# Side-chain substitutions in a minibinder against an NTF2 family protein

The target was a protein of the nuclear transport factor 2 (NTF2) family, and the sequence used may represent one domain of it. The site combined strands bearing hydrophobic and acidic side chains with a polar helix and neighbouring loops. The binder was a helical protein of 85 residues. All structures and binding effects described here were computed, not measured.

Target sequence: MPQTITQTVTDYVHAMAYADEGLMRDVFDPRASIVGTFEGEIEWLSLEDFVDQMRKSERGLPDHDPAFEIMGIDKEGDSASVKLTTRFDGMDFYEYLSLLERDGSWSIVHKLYHIKP

Starting binder sequence: GFKERALEQGEIANVAAQFYTYGQMRRRLRRLGYPEPEAVRVSRAFVREYKAVRARVGPERALDTMEAILRDEERIRAFARRVLQ

Predicted starting complex, target first:
Amino acid sequence: MPQTITQTVTDYVHAMAYADEGLMRDVFDPRASIVGTFEGEIEWLSLEDFVDQMRKSERGLPDHDPAFEIMGIDKEGDSASVKLTTRFDGMDFYEYLSLLERDGSWSIVHKLYHIKP
Amino acid sequence: GFKERALEQGEIANVAAQFYTYGQMRRRLRRLGYPEPEAVRVSRAFVREYKAVRARVGPERALDTMEAILRDEERIRAFARRVLQ
């Protein structure tokens, strides 16, 4: 079955919450980049860097389902952008995902994040 | 190769160390009974401390320094007091 934009985003959030490397690789294009600012310093990661960060962070299982909210989906043909809020490790984020549709499935090609104060 | 390992030690190790440092402090503070908002605030400050130490001694020695604090409950509480006052 084709994977919808909403399903791809939901799977991404679950991959983050459970540190699921396989699922993370399933929802991202391997050429993707992840960019944001952490405590005043720009982080600019390849997917492999991002997966390695997730593994080395040694995240525990969440106490409950991961909290997130899709704020908007802007789709045009096989291109989309999604804004969402998420909560991981006690921090709240605004996240901006860029996605492309290939072979009936949506993959994330870029994540930009902002950590809420 | 060598360039890839150097890059991993510089950028990937640095990024992983920031989130690792944050998460380890947060988990310890929560275990010690600090409310979540306080644990988050102190842990973000701890990452800033890691960065200050890193600027002086480099990433590997900085991480060792932060891990020494993480192993010592009295030093964790002292750091938290300085941040929360």

At the outset, binder helix 2 lay across target Phe38, while helix 3 offered basic side chains to target Glu39 and Glu41. Each design made substitutions in the best binder so far, called the reference, and was compared with it.

## The central helix and the acidic loops

The first design changed phenylalanine 19 to proline and arginine 54 to histidine, and ranked worse. It could not be placed reliably on the target. Binder Phe19 had rested against target Phe38, Glu43 and Gln53, and binder Arg54 had paired with target Glu41. Proline may have distorted helix 2, while the shorter, mostly neutral histidine was a poor candidate for a salt bridge.

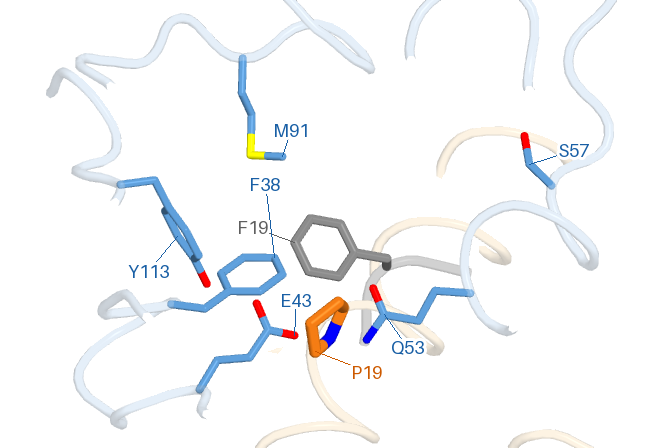
Phenylalanine 19 to proline near target Phe38, Glu43 and Gln53, with the old side chain gray, the new one orange and target residues blue. Throughout, dashed lines are the polar contacts of just the one model drawn; the discussion ignores those that don't recur across predictions.

Alanine 13 to serine with phenylalanine 19 to arginine ranked better and became the reference. Neither residue at binder position 13 held a stable contact. Binder Arg19 kept the packing against target Phe38 and Gln53, formed a salt bridge with target Glu43, and hydrogen-bonded to target Gln53 and Tyr113. Its long stem and charged tip plausibly suited this mixed surface, although the serine's contribution was not separated.

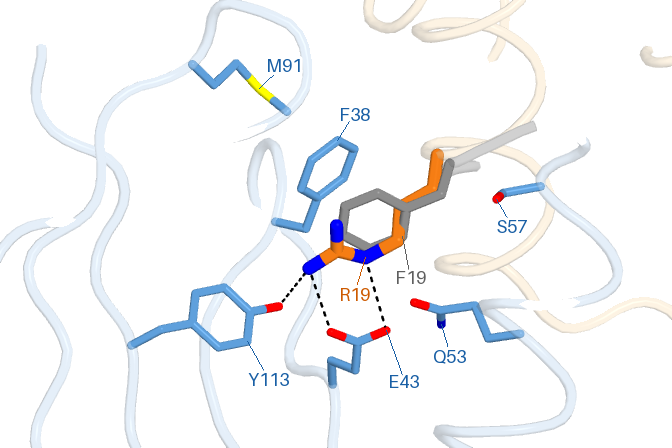
Phenylalanine 19 to arginine among target Phe38, Glu43, Gln53 and Tyr113.

Substituting arginine 26 to asparagine and arginine 44 to tyrosine left the ranking essentially unchanged, and the reference stood. Binder Asn26 still touched target Asp89 but lost the hydrogen bond to its backbone. Binder Tyr44 exchanged a salt bridge with target Glu39 for packing against target Phe38, Glu39 and Met91, while binder Arg48 picked up a bridge to that glutamate. The gains may have offset the losses.

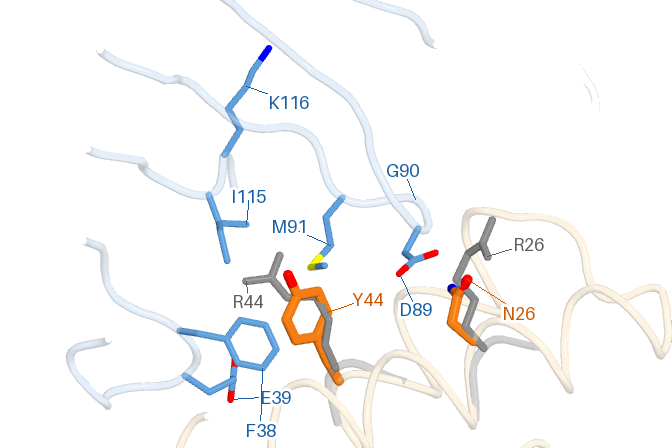
Arginine 44 to tyrosine and arginine 26 to asparagine, with target Phe38, Glu39, Asp89 and Met91.

With arginine 26 to glutamine and glutamate 36 to isoleucine, predicted binding was far weaker, and no dependable pose emerged. Binder Arg26 had bonded to the backbone of target Asp89, and binder Glu36 had paired with target Arg87. Because asparagine had been tolerated at position 26, suspicion fell more on the isoleucine, a branched hydrophobe beside charged target residues.

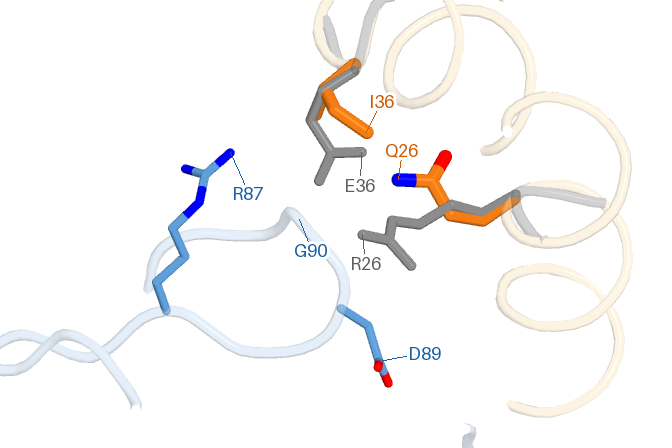
Glutamate 36 to isoleucine and arginine 26 to glutamine, laid onto the earlier pose beside target Arg87, Asp89 and Gly90.

A design carrying phenylalanine 2 to methionine and tyrosine 22 to phenylalanine ranked worse. Binder Met2 lost the contact that Phe2 had made with target Lys56. Binder Phe22 still packed against target Met91 and added target Phe38, but without a hydroxyl it lost the hydrogen bond to the backbone of target Asp89. The extra hydrophobic contact apparently did not make up for these losses.

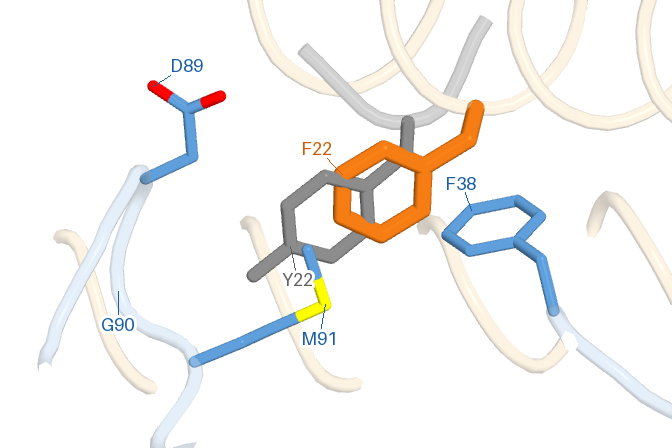
Tyrosine 22 to phenylalanine beside target Phe38, Asp89 and Met91.

Glutamine 24 to arginine with valine 40 to leucine ranked far worse, leaving the binding mode unresolved. Binder Gln24 had only grazed target Ser57 and Glu58, whereas binder Val40 had sat against target Gly90. Packing on glycine brings a side chain close to the backbone, so leucine may have lacked room.

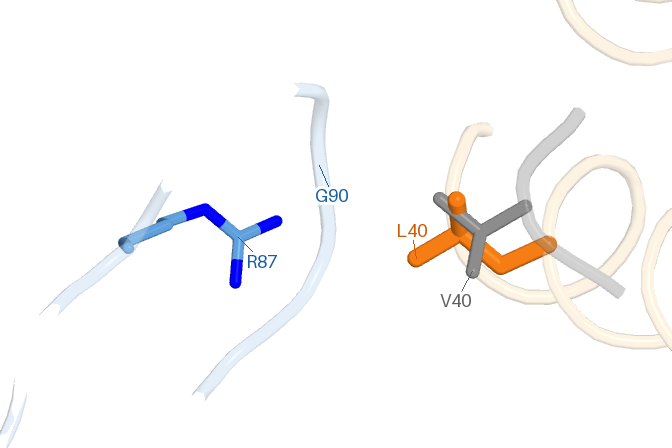
Valine 40 to leucine near target Arg87 and Gly90.

## The target's strands and adjoining helix

The combination of valine 15 to tyrosine and arginine 19 to leucine was predicted to bind far more weakly. No credible complex was obtained. Binder Val15 had fitted against target Phe38, Glu41 and Glu43, where tyrosine may have been too bulky. Leucine at binder position 19 could not reproduce arginine's polar bonds to target Glu43, Gln53 and Tyr113.

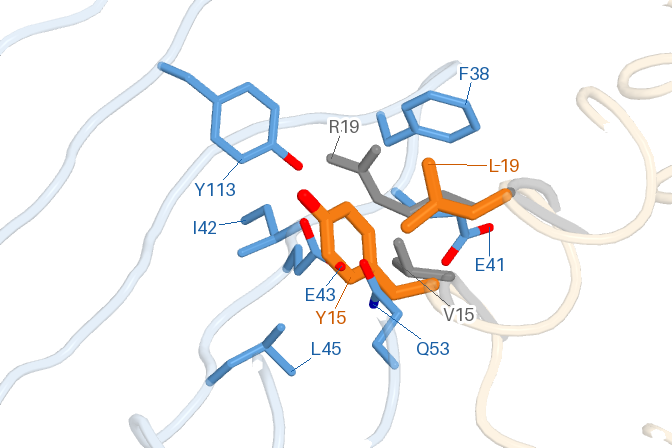
Valine 15 to tyrosine and arginine 19 to leucine, laid onto the earlier pose near target Phe38, Glu41, Glu43 and Gln53.

Alanine 6 to phenylalanine and tyrosine 20 to phenylalanine together ranked about level with the reference, which was retained. Both original binder residues had only brushed target Lys56, and neither new ring found a lasting partner. These positions seemed peripheral in this pose.

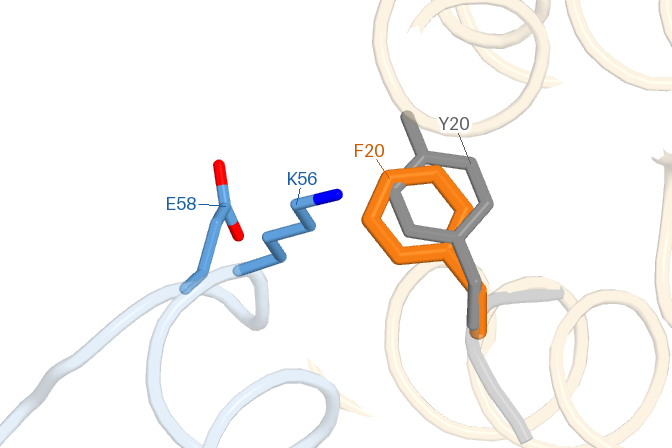
Tyrosine 20 to phenylalanine near target Lys56 and Glu58.

When glutamate 36 to histidine was paired with valine 40 to tyrosine, the design ranked far worse. Its position on the target was uncertain. The substitutions removed the binder's acidic partner for target Arg87 and put a large ring where valine had met target Gly90. Both explanations echoed earlier designs, and either could have applied.

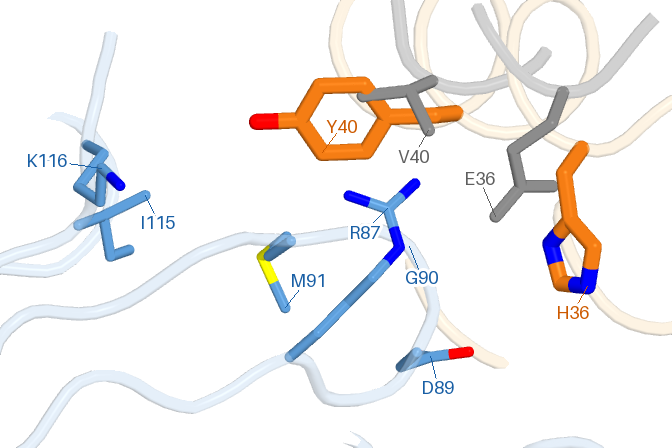
Valine 40 to tyrosine and glutamate 36 to histidine near target Arg87, Asp89 and Gly90.

Predicted binding was far weaker after alanine 16 to asparagine and arginine 19 to glycine, with no well-defined pose. Binder Ala16 had made only marginal contact with target Gln53. Glycine removed the entire side chain that had spanned target Phe38, Glu43, Gln53 and Tyr113, and may also have loosened binder helix 2.

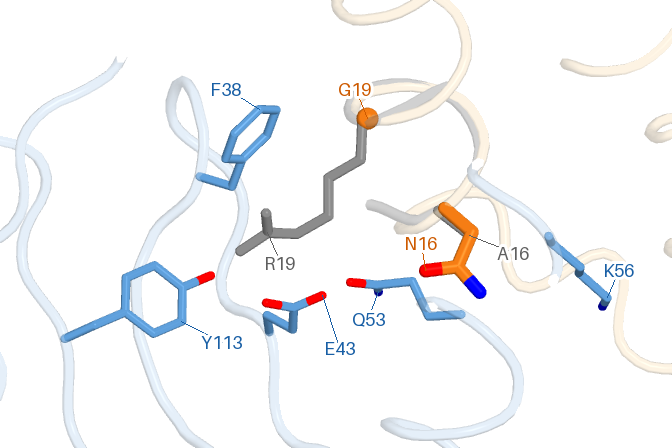
Arginine 19 to glycine and alanine 16 to asparagine, laid onto the earlier pose near target Phe38, Glu43 and Gln53.

Glutamine 9 to leucine with arginine 48 to glutamine ranked far better, and this design became the reference. Binder Gln9 had hydrogen-bonded to target Asp52 and Lys56; Leu9 instead packed against target Gln53 and Lys56, whose side chains have nonpolar stems. Binder Gln48 hydrogen-bonded to target Glu39, where the arginine had held no consistent contact. Binder Ile12 also gained packing on target Asp49 and Asp52, suggesting that helix 1 had settled more closely. The improvement came despite binder Arg19 losing its bonds to target Glu43 and Gln53.

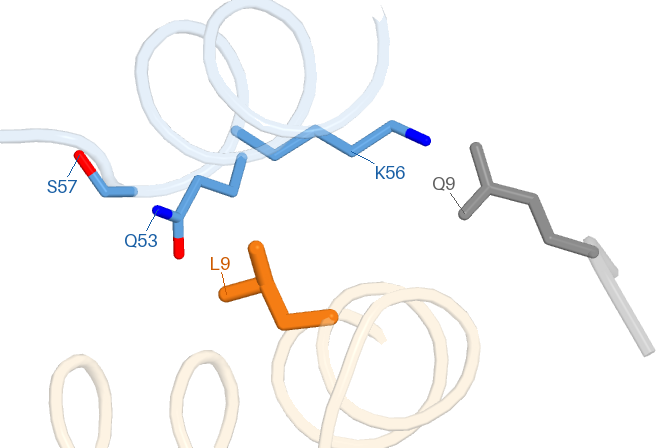
Glutamine 9 to leucine beside target Gln53, Lys56 and Ser57, with the old binder laid onto the new pose.

## The surface around target Phe38 and the binder's outer positions

Arginine 19 to histidine with arginine 44 to tyrosine ranked far worse, and no reliable arrangement was found. Binder Arg19 had packed on target Phe38 and Phe93. Binder Arg44 had paired with target Glu39, touched target Ile115 and bonded to the backbone of target Lys116. Tyr44 had been tolerated earlier, so either the shorter histidine was responsible or Arg44 mattered more in this reference.

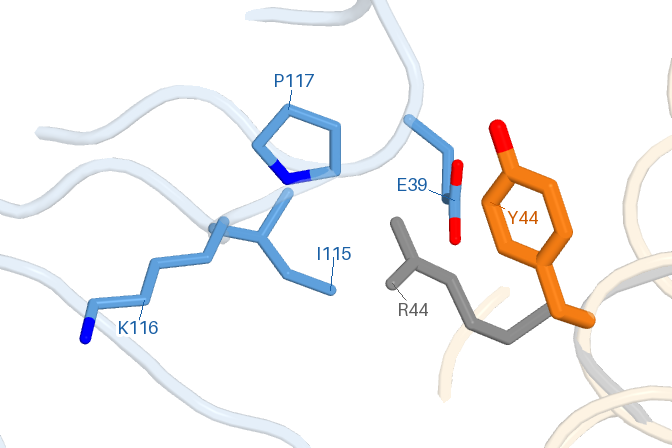
Arginine 44 to tyrosine, laid onto the earlier pose near target Glu39, Ile115 and Lys116.

The design with leucine 7 to alanine and tyrosine 50 to phenylalanine was predicted to bind far more weakly. Neither position consistently touched the target before or after, so direct contacts did not explain the result. Binder Arg5 lost its hold on target Lys56, and binder Leu9 no longer packed on target Gln53, although binder Arg19 recovered its polar bonds. Altered packing within the binder may have shifted helix 1.

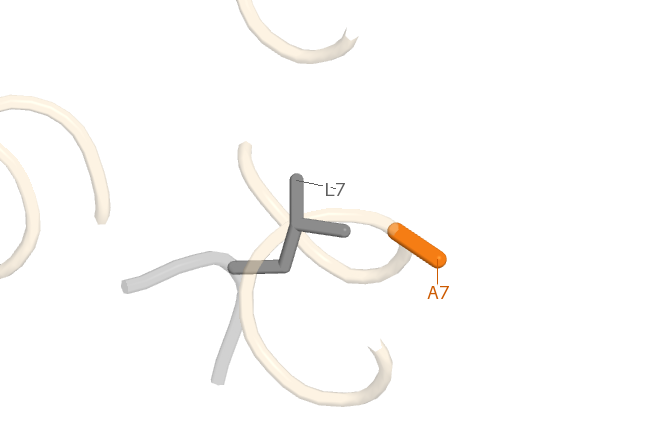
Leucine 7 to alanine, with the old binder laid onto the new pose and no target residue close enough to draw.

A better ranking followed glutamine 18 to leucine and glutamate 36 to aspartate, and both were carried into a new reference. Binder Leu18 gave up glutamine's hydrogen bond to target Glu41 and packed against both that residue and target Phe38, while binder Val15 gained contact with target Ile42. Binder position 36 stayed acidic and only skimmed target Gly90. A better hydrophobic fit was the likelier explanation, though the leucine was not tested alone.

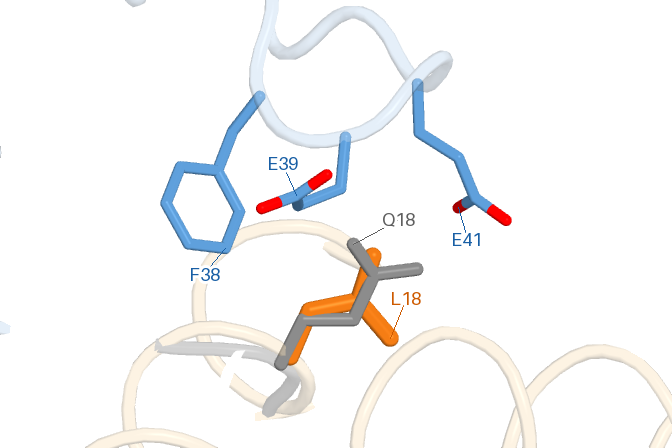
Glutamine 18 to leucine beside target Phe38, Glu39 and Glu41.

Alanine 17 to serine and arginine 28 to leucine made no appreciable difference to the ranking and were not kept. Neither binder position engaged the target persistently, before or after substitution.

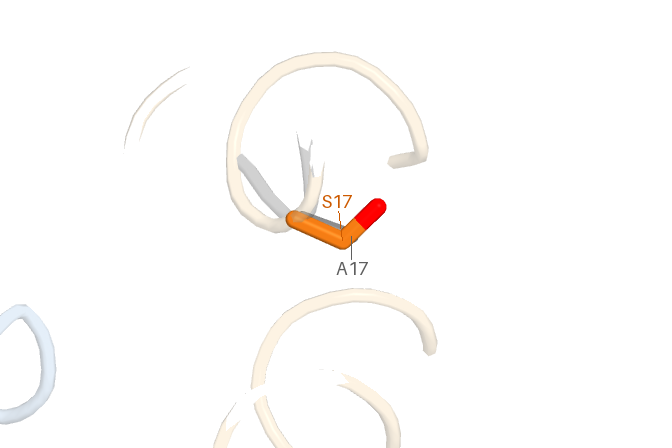
Alanine 17 to serine, with no target residue close enough to draw.

Reverting glutamine 48 to arginine, alongside arginine 71 to glutamate, also ranked about the same, so the reference remained. Binder Arg48 replaced the hydrogen bond to target Glu39 with a salt bridge, and binder position 71 formed no stable contact in either form. Since either residue served at position 48, the earlier large gain probably owed more to binder Leu9.

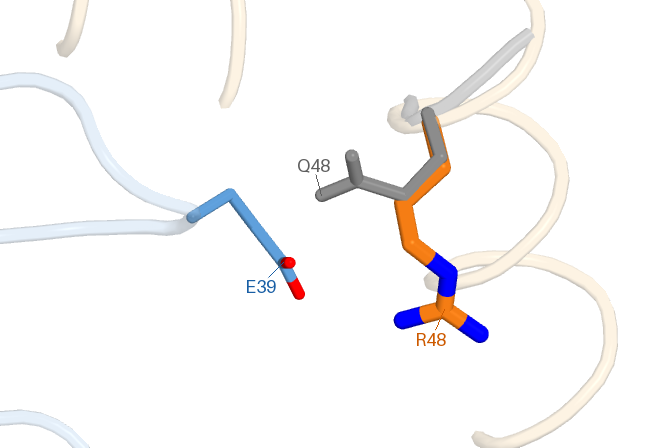
Glutamine 48 to arginine beside target Glu39.

Valine 15 to histidine with arginine 26 to asparagine ranked worse. Binder His15 kept valine's packing partners, reached target Thr37 and hydrogen-bonded to target Glu43 and Tyr113. However, binder Asn26 lost the backbone bond to target Asp89, and binder Glu8 and Ile12 lost contact with target Lys56 and Asp49, respectively. The larger ring may have displaced helix 1, although the asparagine could also have contributed.

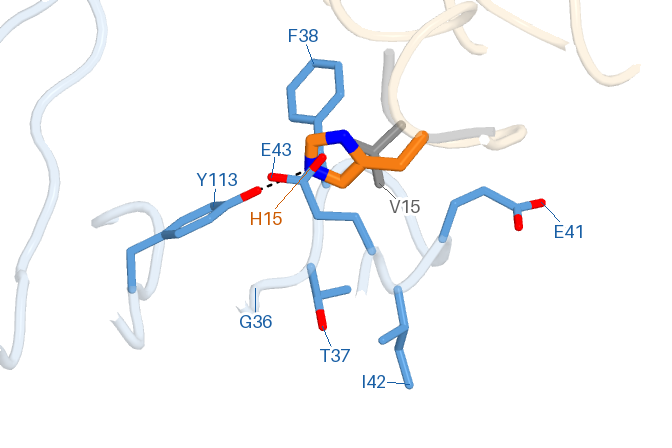
Valine 15 to histidine among target Thr37, Phe38, Glu41, Glu43 and Tyr113.

## The interface as a whole

The best design was the one that introduced Leu18 and Asp36, and it also carried Leu9, Ser13, Arg19 and Gln48. It ranked far better than the starting binder, and its interface was predicted with confidence.

Final binder sequence: GFKERALELGEISNVAALRYTYGQMRRRLRRLGYPDPEAVRVSRAFVQEYKAVRARVGPERALDTMEAILRDEERIRAFARRVLQ

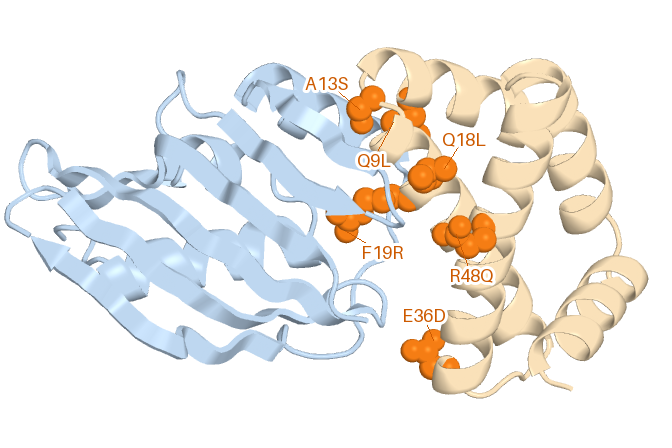
The final complex, with the target pale blue, the binder pale orange and side chains that differ from the start as orange spheres.

The predictions favored aliphatic packing bordered by polar contacts. Binder Leu9 and Ile12 lay along the target helix from Asp49 to Lys56, while binder Val15 and Leu18 covered target Phe38 and Glu41. Arginine was favored at binder position 19, also against target Phe38, although its polar partners varied between models.

Around this core, the favored binder kept Tyr22 and Arg26 as hydrogen-bond donors to the backbone of target Asp89, and the compact Val40 against target Gly90. Target Glu39 and Glu41 were met by binder Arg44, Lys51 and Arg54, with glutamine or arginine at position 48. Binder Arg5 and Glu8 supplied opposite charges to target Glu58 and Lys56.

With the caveat that substitutions were always paired, the predictions argued against larger side chains at binder positions 15 and 40, shorter replacements for Arg19, and loss of the acid at position 36 or the hydroxyl of Tyr22. They also favored preserving binder Leu7 and Tyr50, which may support the interface without touching the target.